# A minibinder on a YlmC/YmxH sporulation protein

The surface this minibinder covers is a stretch of strands, loops and a short helix on a YlmC/YmxH family sporulation protein from Lachnospiraceae. Aromatic and aliphatic side chains share it with several acidic ones.

Target sequence: MWMMNMRLNDFQGKEVINACDGKKLGYIVDFVFDEKCGQIEAIIIPKTSKFCNFFCDGSEYIIPYKCICKIGPDVILVEMHEKK

Starting binder, 93 residues: PPLPPLALTEDDIVAYLGEMAPGVSEAELRRILARIRRELRRLRRRKRRAREAGVRLSEFRRVARRLAAPYVSGPPPYESGFLGNLPYSLARN

In silico complex, binder last:
């Protein structure tokens, strides 16, 4: 097994922030990708005991890649709207 | 505006597998990748209710490690790179 310096690895070191309300969502721990073409479809951020204002169906935020607005040197901005 | 698409391209994954299993031909590496993809499709189908658009990278790492292991000559490779890093297609630091 090899260590490789990849763009997705650069994402793991950045904090994800919801631009809609300024909430810090945490750090990426996993990705969802299409197994046929390899396209990245979503990022996975664990929900901790400090629950934020976002509701999801499980213990994780699953944020579609299309919701990512900007990738900065230390921060990833996403646009997620609260339900209701 | 949306960001450009990111992908774990076949060429990048094959190069990564080739570093893990030196001496294995490119044709054999692509056959291993085809097996990895088939297993990942199987895993994706089992997640039908979750309706995810694909498979998780952690699942990819696990399947790739399992299916590539018989083709690695010599001692087992170090574990941290493939588990801690993604294939190299768009890497920046």
């Amino acid at each position: 097994m090899w260590m490789m310096n990849m763009r997705l690895n650069d994402f793991q070191g950045k904090e994800v922030i919801n631009a809609c309300d300024g909430k810090k969502l945490g750090y990426i721990v996993d990705f969802v990708f299409d197994e046929k073409c390899g396209q990245i479809e979503a990022i996975i951020i664990p929900k901790t005991s400090k629950f934020c204002n976002f509701f999801c169906d499980g213990s994780e935020y699953i944020i579609p890649y299309k919701c990512i607005c900007k990738i900065g040197p230390d921060v990833i901005l996403v646009e997620m709207h609260e339900k209701k | 505006p949306p960001l450009p698409p990111l992908a774990l391209t076949e060429d990048d994954i094959v190069a990564y597998l080739g570093e893990m299993a030196p001496g294995v031909s490119e044709a054999e590496l692509r056959r291993i990748l085809a097996r990895i993809r088939r297993e990942l499709r199987r895993l994706r189908r089992r997640k039908r209710r979750a309706r995810e658009a694909g498979v998780r990278l952690s699942e990819f790492r696990r399947v790739a490690r399992r299916l590539a292991a018989p083709y690695v000559s010599g001692p087992p490779p170090y574990e941290s790179g493939f588990l801690g890093n993604l294939p190299y297609s768009l890497a920046r630091n």

The binder's N-terminal loop lies along the target's Ile40 and Tyr65, and its second helix faces target Glu35. The third helix and the loop before it meet the target strand from Asp30 to Phe33, while the C-terminal loop reaches target Met6, Leu8 and Asn9. All structures and outcomes described here are computed predictions, untested by experiment. Each round makes one replacement in the binder and is judged against the best design so far.

## Around target Ile40 and Glu35

Round 1 makes L6T in the N-terminal loop, and computed binding goes down. Leucine rests against the target's Phe11, Ile40 and Tyr65. Threonine keeps only the contact and main-chain hydrogen bond with Ile40, and the binder shifts position. A smaller, more polar side chain probably fills this hydrophobic patch less well, so leucine stays.

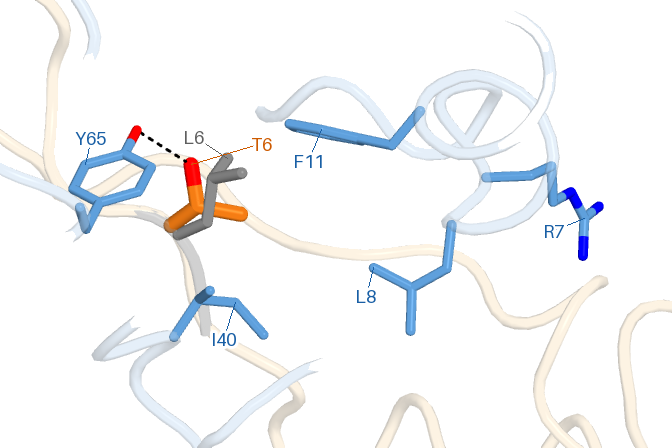
L6T near target Phe11, Ile40 and Tyr65, with the old side chain gray, the new one orange and target residues blue. These views use one predicted model apiece and draw its polar contacts as dashes; the text goes by what most predictions agree on, which may be fewer bonds.

In round 2, L40Y in the second helix lowers computed binding and is dropped. Leucine only grazes target Glu35, and tyrosine finds no lasting partner on the target. The ring may be awkward to accommodate, but so small a change in contacts does not explain the result.

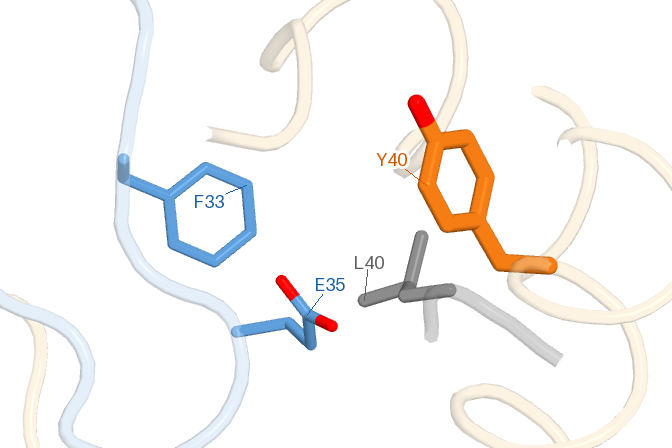
L40Y beside target Phe33 and Glu35.

Round 3 tries L40R at the same position, leaving computed binding about level. Arginine lies against target Glu35 and forms a salt bridge with it, while binder Leu8 loses touch with target Leu8. The charge pair may do little more than repay the cost of shedding water. Leucine is retained.

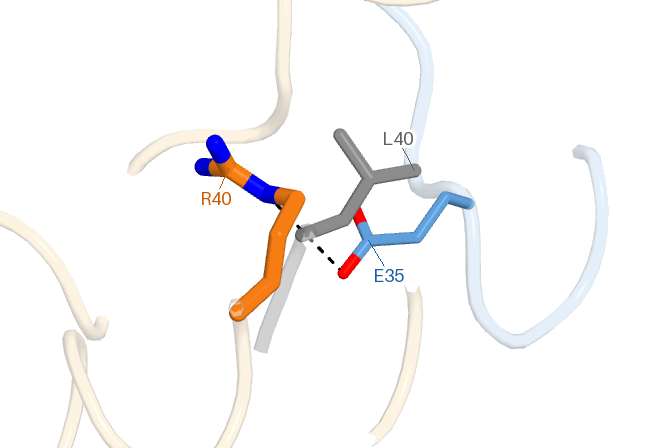
L40R and target Glu35, with the old binder laid onto the new pose.

With R44Y, one helical turn along, round 4 brings no appreciable change in computed binding. Arginine's salt bridge to target Glu35 disappears, and tyrosine makes no stable contact. Either the bridge is worth little, or new contacts from binder Pro5 to target Gln39 and binder Pro87 to target Arg7 compensate. The replacement is not kept.

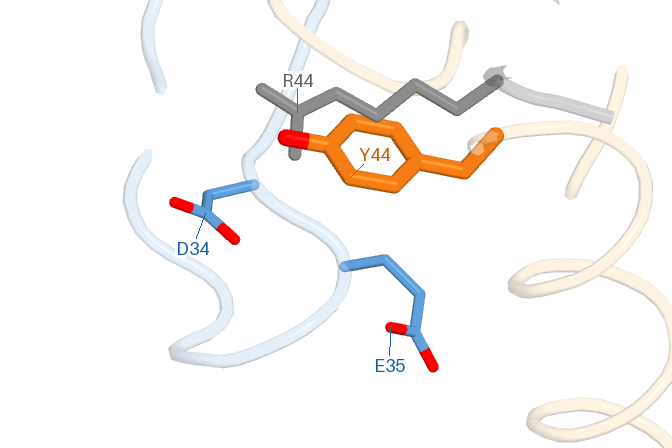
R44Y near target Asp34 and Glu35.

## The target's Asp30–Phe33 strand and the binder's C-terminal loop

Round 5 puts F60P in the third helix, and computed binding goes down sharply. Phenylalanine sits against target Phe33, whereas the proline variant cannot be placed reliably on the target. Proline removes the aromatic ring and lacks the amide hydrogen a helix uses, so lost packing and a distorted backbone are both plausible causes. Phenylalanine stays.

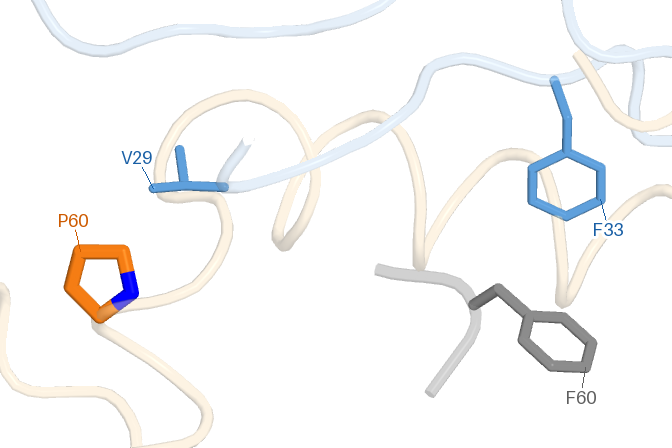
F60P near target Val29 and Phe33, with the variant laid onto the earlier design's pose.

Round 6 makes A91S in the C-terminal loop, and computed binding holds steady. Neither residue has a persistent contact with the target, so the added hydroxyl presumably has nothing there to engage. The starting sequence remains the best design so far.

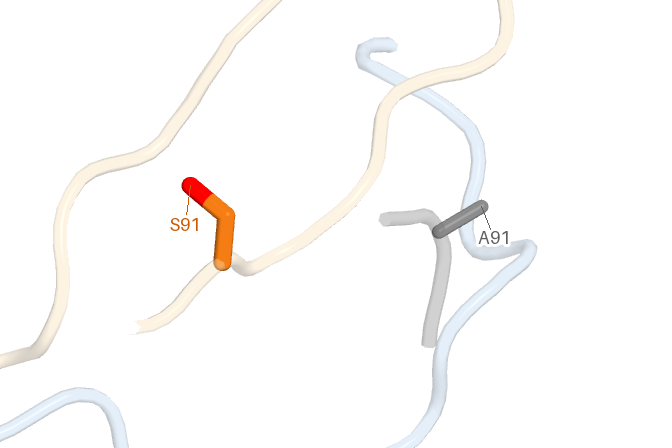
A91S, with the old binder laid onto the new pose and no target residue close enough to draw.

S58E, in the third helix, leaves computed binding much the same in round 7. Serine hydrogen-bonds to target Asp30 through both backbone and side chain. Glutamate keeps the backbone bond but brings a negative charge close to the aspartate. That this is tolerated suggests the backbone bond matters more. Serine is retained.

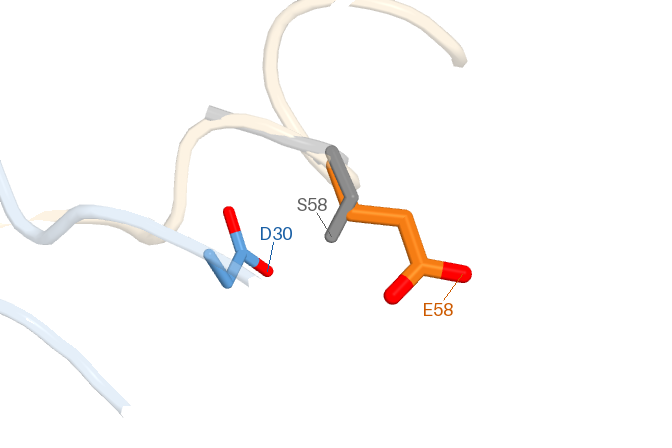
S58E next to target Asp30.

Round 8 introduces L86M in the C-terminal loop, and computed binding goes up. Both residues touch target Leu8, but methionine also forms a main-chain hydrogen bond with it. Its flexible, unbranched side chain may let the loop settle into a better bonding geometry. Binder Pro87 also gains contact with target Arg7, and binder Leu3 with target Lys70. L86M is carried forward.

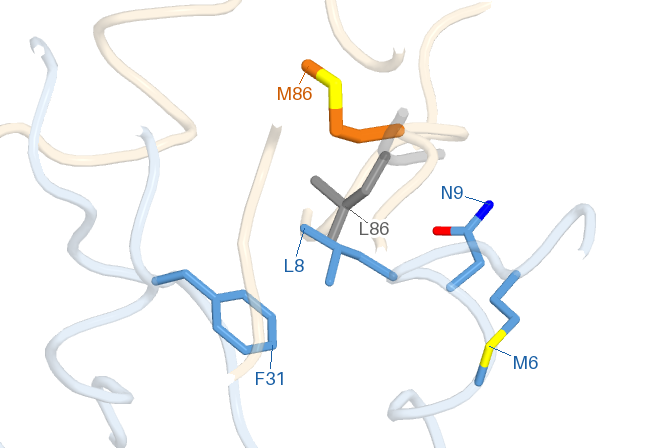
L86M among target Met6, Leu8, Asn9 and Phe31.

In round 9, V55S in the loop before the third helix sends computed binding far down. Valine pairs its backbone with that of target Phe33 and nestles against Phe33 and Glu35. Serine loses all of this and merely brushes target Ile44 as the binder moves. Valine's nonpolar bulk and preference for an extended backbone probably hold the segment in register, and it stays.

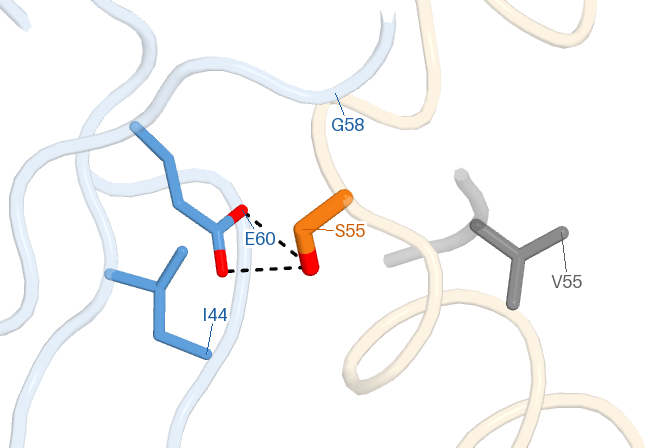
V55S near target Ile44, Gly58 and Glu60, with the old binder laid onto the new pose.

## The target loop from Glu35 to Ile40

Round 10 makes R44G in the second helix, with computed binding essentially unchanged. Glycine gives up the salt bridge to target Glu35 and offers no contact in return. Together with the tyrosine variant, this suggests the bridge is dispensable. The replacement is set aside.

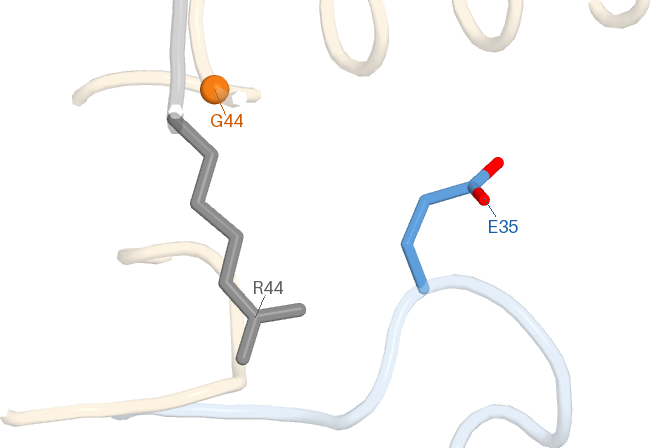
R44G opposite target Glu35.

Round 11 places I13R in the first helix, and computed binding rises. Isoleucine has no steady hold on the target, while the longer arginine reaches target Phe33 and hydrogen-bonds to the backbone of Glu35. That reach seems to outweigh losses elsewhere, including the bond from binder Arg37 to the same backbone. I13R joins L86M in the best design so far.

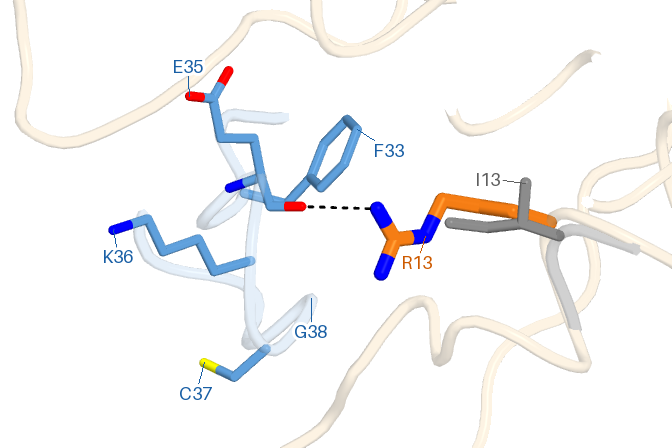
I13R beside target Phe33 and the loop from Glu35 to Gly38.

Round 12 applies L40R to this updated design, and computed binding drops steeply. Leucine makes only glancing contact with target Glu35, yet with arginine no dependable bound arrangement emerges. The same replacement is neutral in round 3, before the binder acquires Met86 and Arg13. Crowding or repulsion with Arg13 near target Glu35 is a reasonable guess, though no contacts confirm it. Leucine stays.

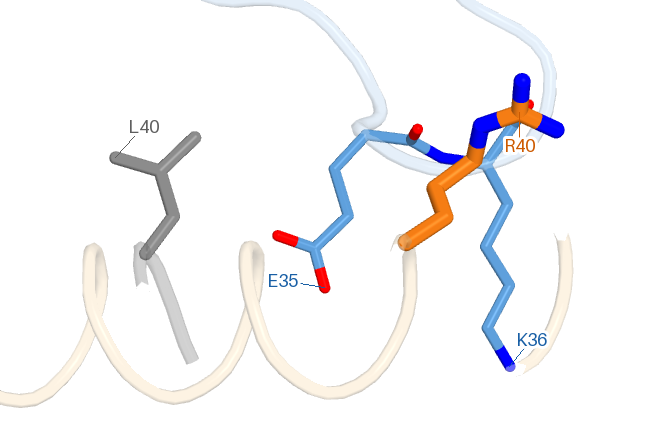
L40R near target Glu35 and Lys36, with the variant laid onto the earlier design's pose.

With P5Q in the N-terminal loop, computed binding stays about level in round 13. Proline skims target Gln39 and Tyr65; glutamine meets both more fully and hydrogen-bonds to the backbone of target Ile40. Losses elsewhere, including a hydrogen bond from binder Asn85 to target Arg7, may cancel the gain. Proline is retained.

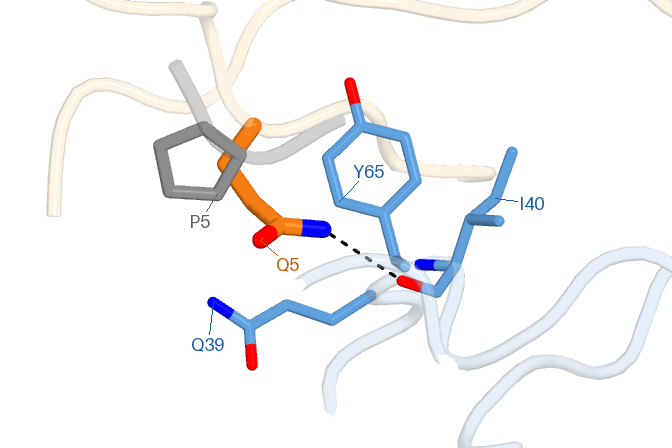
P5Q with target Gln39, Ile40 and Tyr65.

Round 14 tests R13M in the first helix, and computed binding hardly moves. Methionine keeps the contact with target Phe33 but not the hydrogen bond to the Glu35 backbone. A long side chain therefore seems more important here than a positive charge. Arginine remains in place.

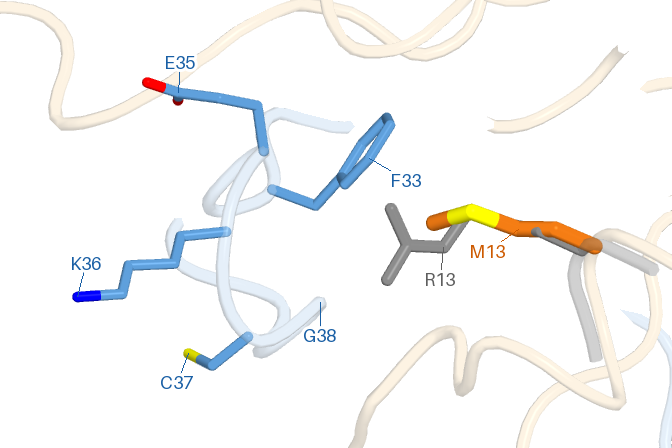
R13M beside target Phe33 and the loop from Glu35 to Gly38.

## The nonpolar surfaces at target Phe31 and Tyr65

In round 15, L6M in the N-terminal loop makes little difference to computed binding. Leucine at this stage touches target Ile40 and Tyr65. Methionine adds target Phe11 and Phe31 while preserving the main-chain bond to Ile40. The cost of ordering a more flexible side chain may offset the wider contact, and leucine is kept.

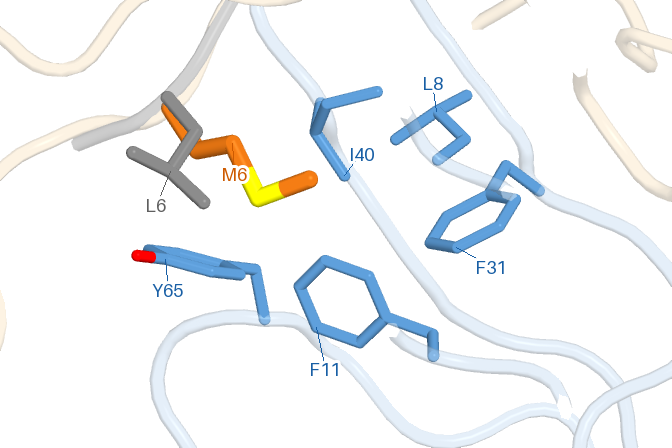
L6M among target Phe11, Phe31, Ile40 and Tyr65.

Round 16 makes L57I at the start of the third helix, and computed binding goes up. Isoleucine preserves the backbone hydrogen bonds to target Asp30 and Phe31 and the contacts with Phe31 and Phe33, and it also reaches target Leu8. Moving the branch point appears to suit this nonpolar cluster. Elsewhere, the second helix gains contact with target Glu35 and Lys36, while some contacts lapse, including that of binder Arg13 with target Phe33. L57I is carried forward.

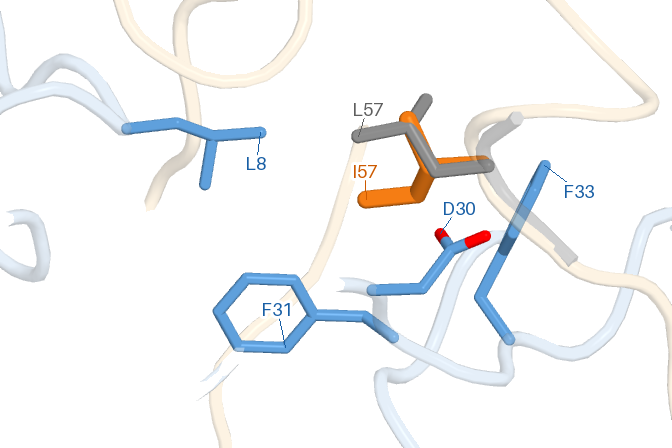
L57I with target Leu8, Asp30, Phe31 and Phe33.

L6I, in round 17, leaves computed binding about where it is. Isoleucine maintains leucine's contacts with target Ile40 and Tyr65, including the main-chain bond, and adds target Phe11. Since isoleucine branches as threonine does, the decline in round 1 more likely reflects size or polarity than branching. Leucine remains.

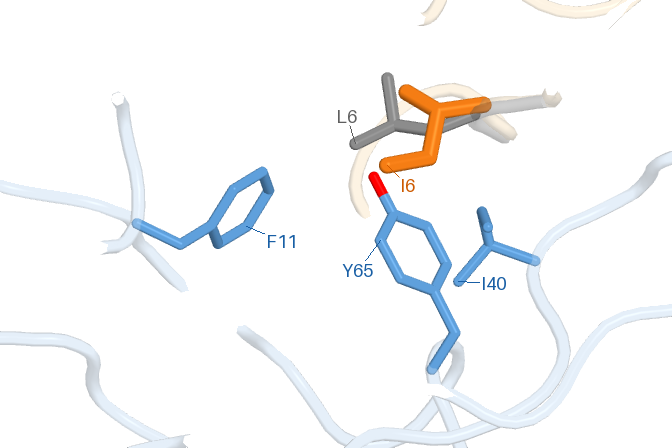
L6I against target Phe11, Ile40 and Tyr65.

Round 18 brings L3M to the N-terminal loop, with no real change in computed binding. Both side chains cover target Tyr65 and the stretch from Ile68 to Ile71, which apparently accept either nonpolar shape. The replacement is not adopted.

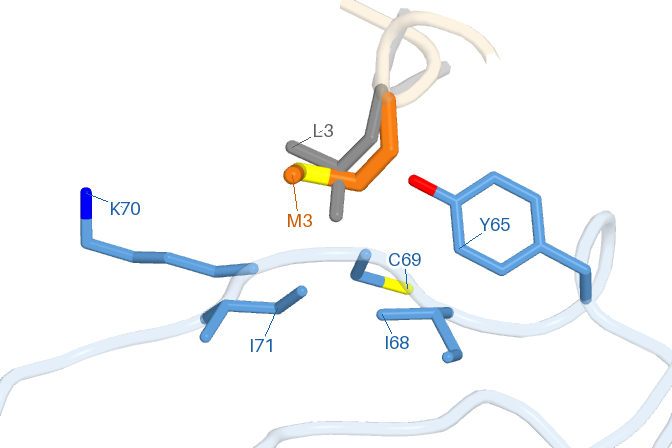
L3M beside target Tyr65, Ile68, Cys69, Lys70 and Ile71.

In round 19, P4E in the same loop gives similar computed binding. Proline and glutamate each hydrogen-bond to target Tyr65 through the binder's backbone, which probably explains why the side chain matters little. Proline stays.

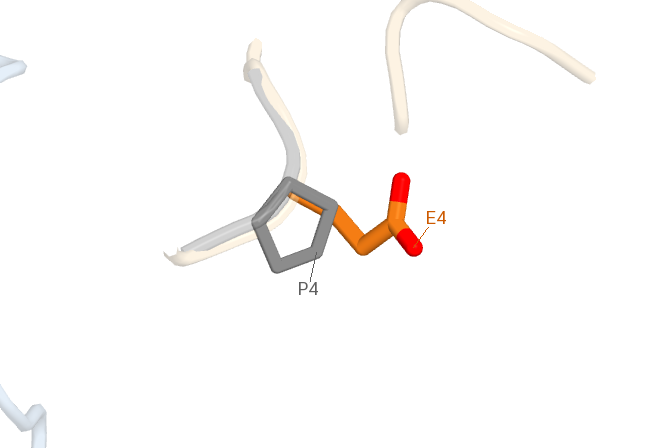
P4E, with no target residue close enough to draw.

## The interface as a whole

The best design overall combines I13R, L57I and L86M, and its computed binding is far above that of the start, with a confidently predicted interface.

Its sequence: PPLPPLALTEDDRVAYLGEMAPGVSEAELRRILARIRRELRRLRRRKRRAREAGVRISEFRRVARRLAAPYVSGPPPYESGFLGNMPYSLARN

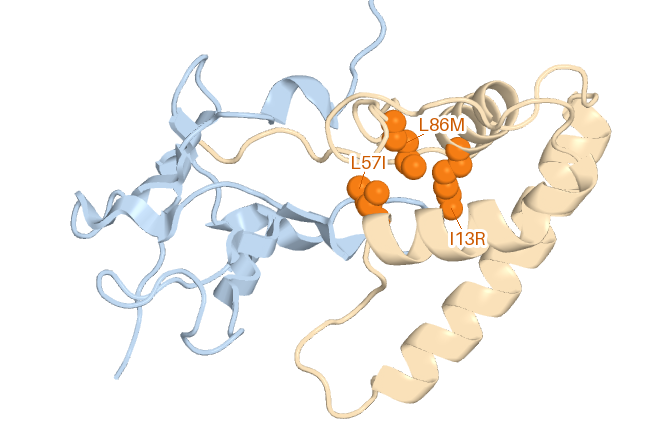
The final complex, with the target pale blue, the binder pale orange and side chains that differ from the start as orange spheres.

The predictions favor a binder that combines backbone hydrogen bonds with nonpolar packing. Along the target's Asp30–Phe33 strand, that means binder Val55, Ile57 and Phe60. Near target Ile40 and Tyr65, it means sizeable hydrophobic side chains: leucine or methionine at binder position 3, and either of these or isoleucine at position 6. Methionine is preferred to leucine at binder position 86, against target Leu8, and position 13 does better with a long side chain, either arginine or methionine.

Salt bridges to target Glu35 from binder positions 40 and 44 bring no evident predicted benefit, and positions 4, 5, 58 and 91 tolerate the replacements tried. The binder changes to avoid are a small polar residue at 6 or 55, proline at 60, and tyrosine at 40, along with arginine at 40 once Arg13 and Met86 are present.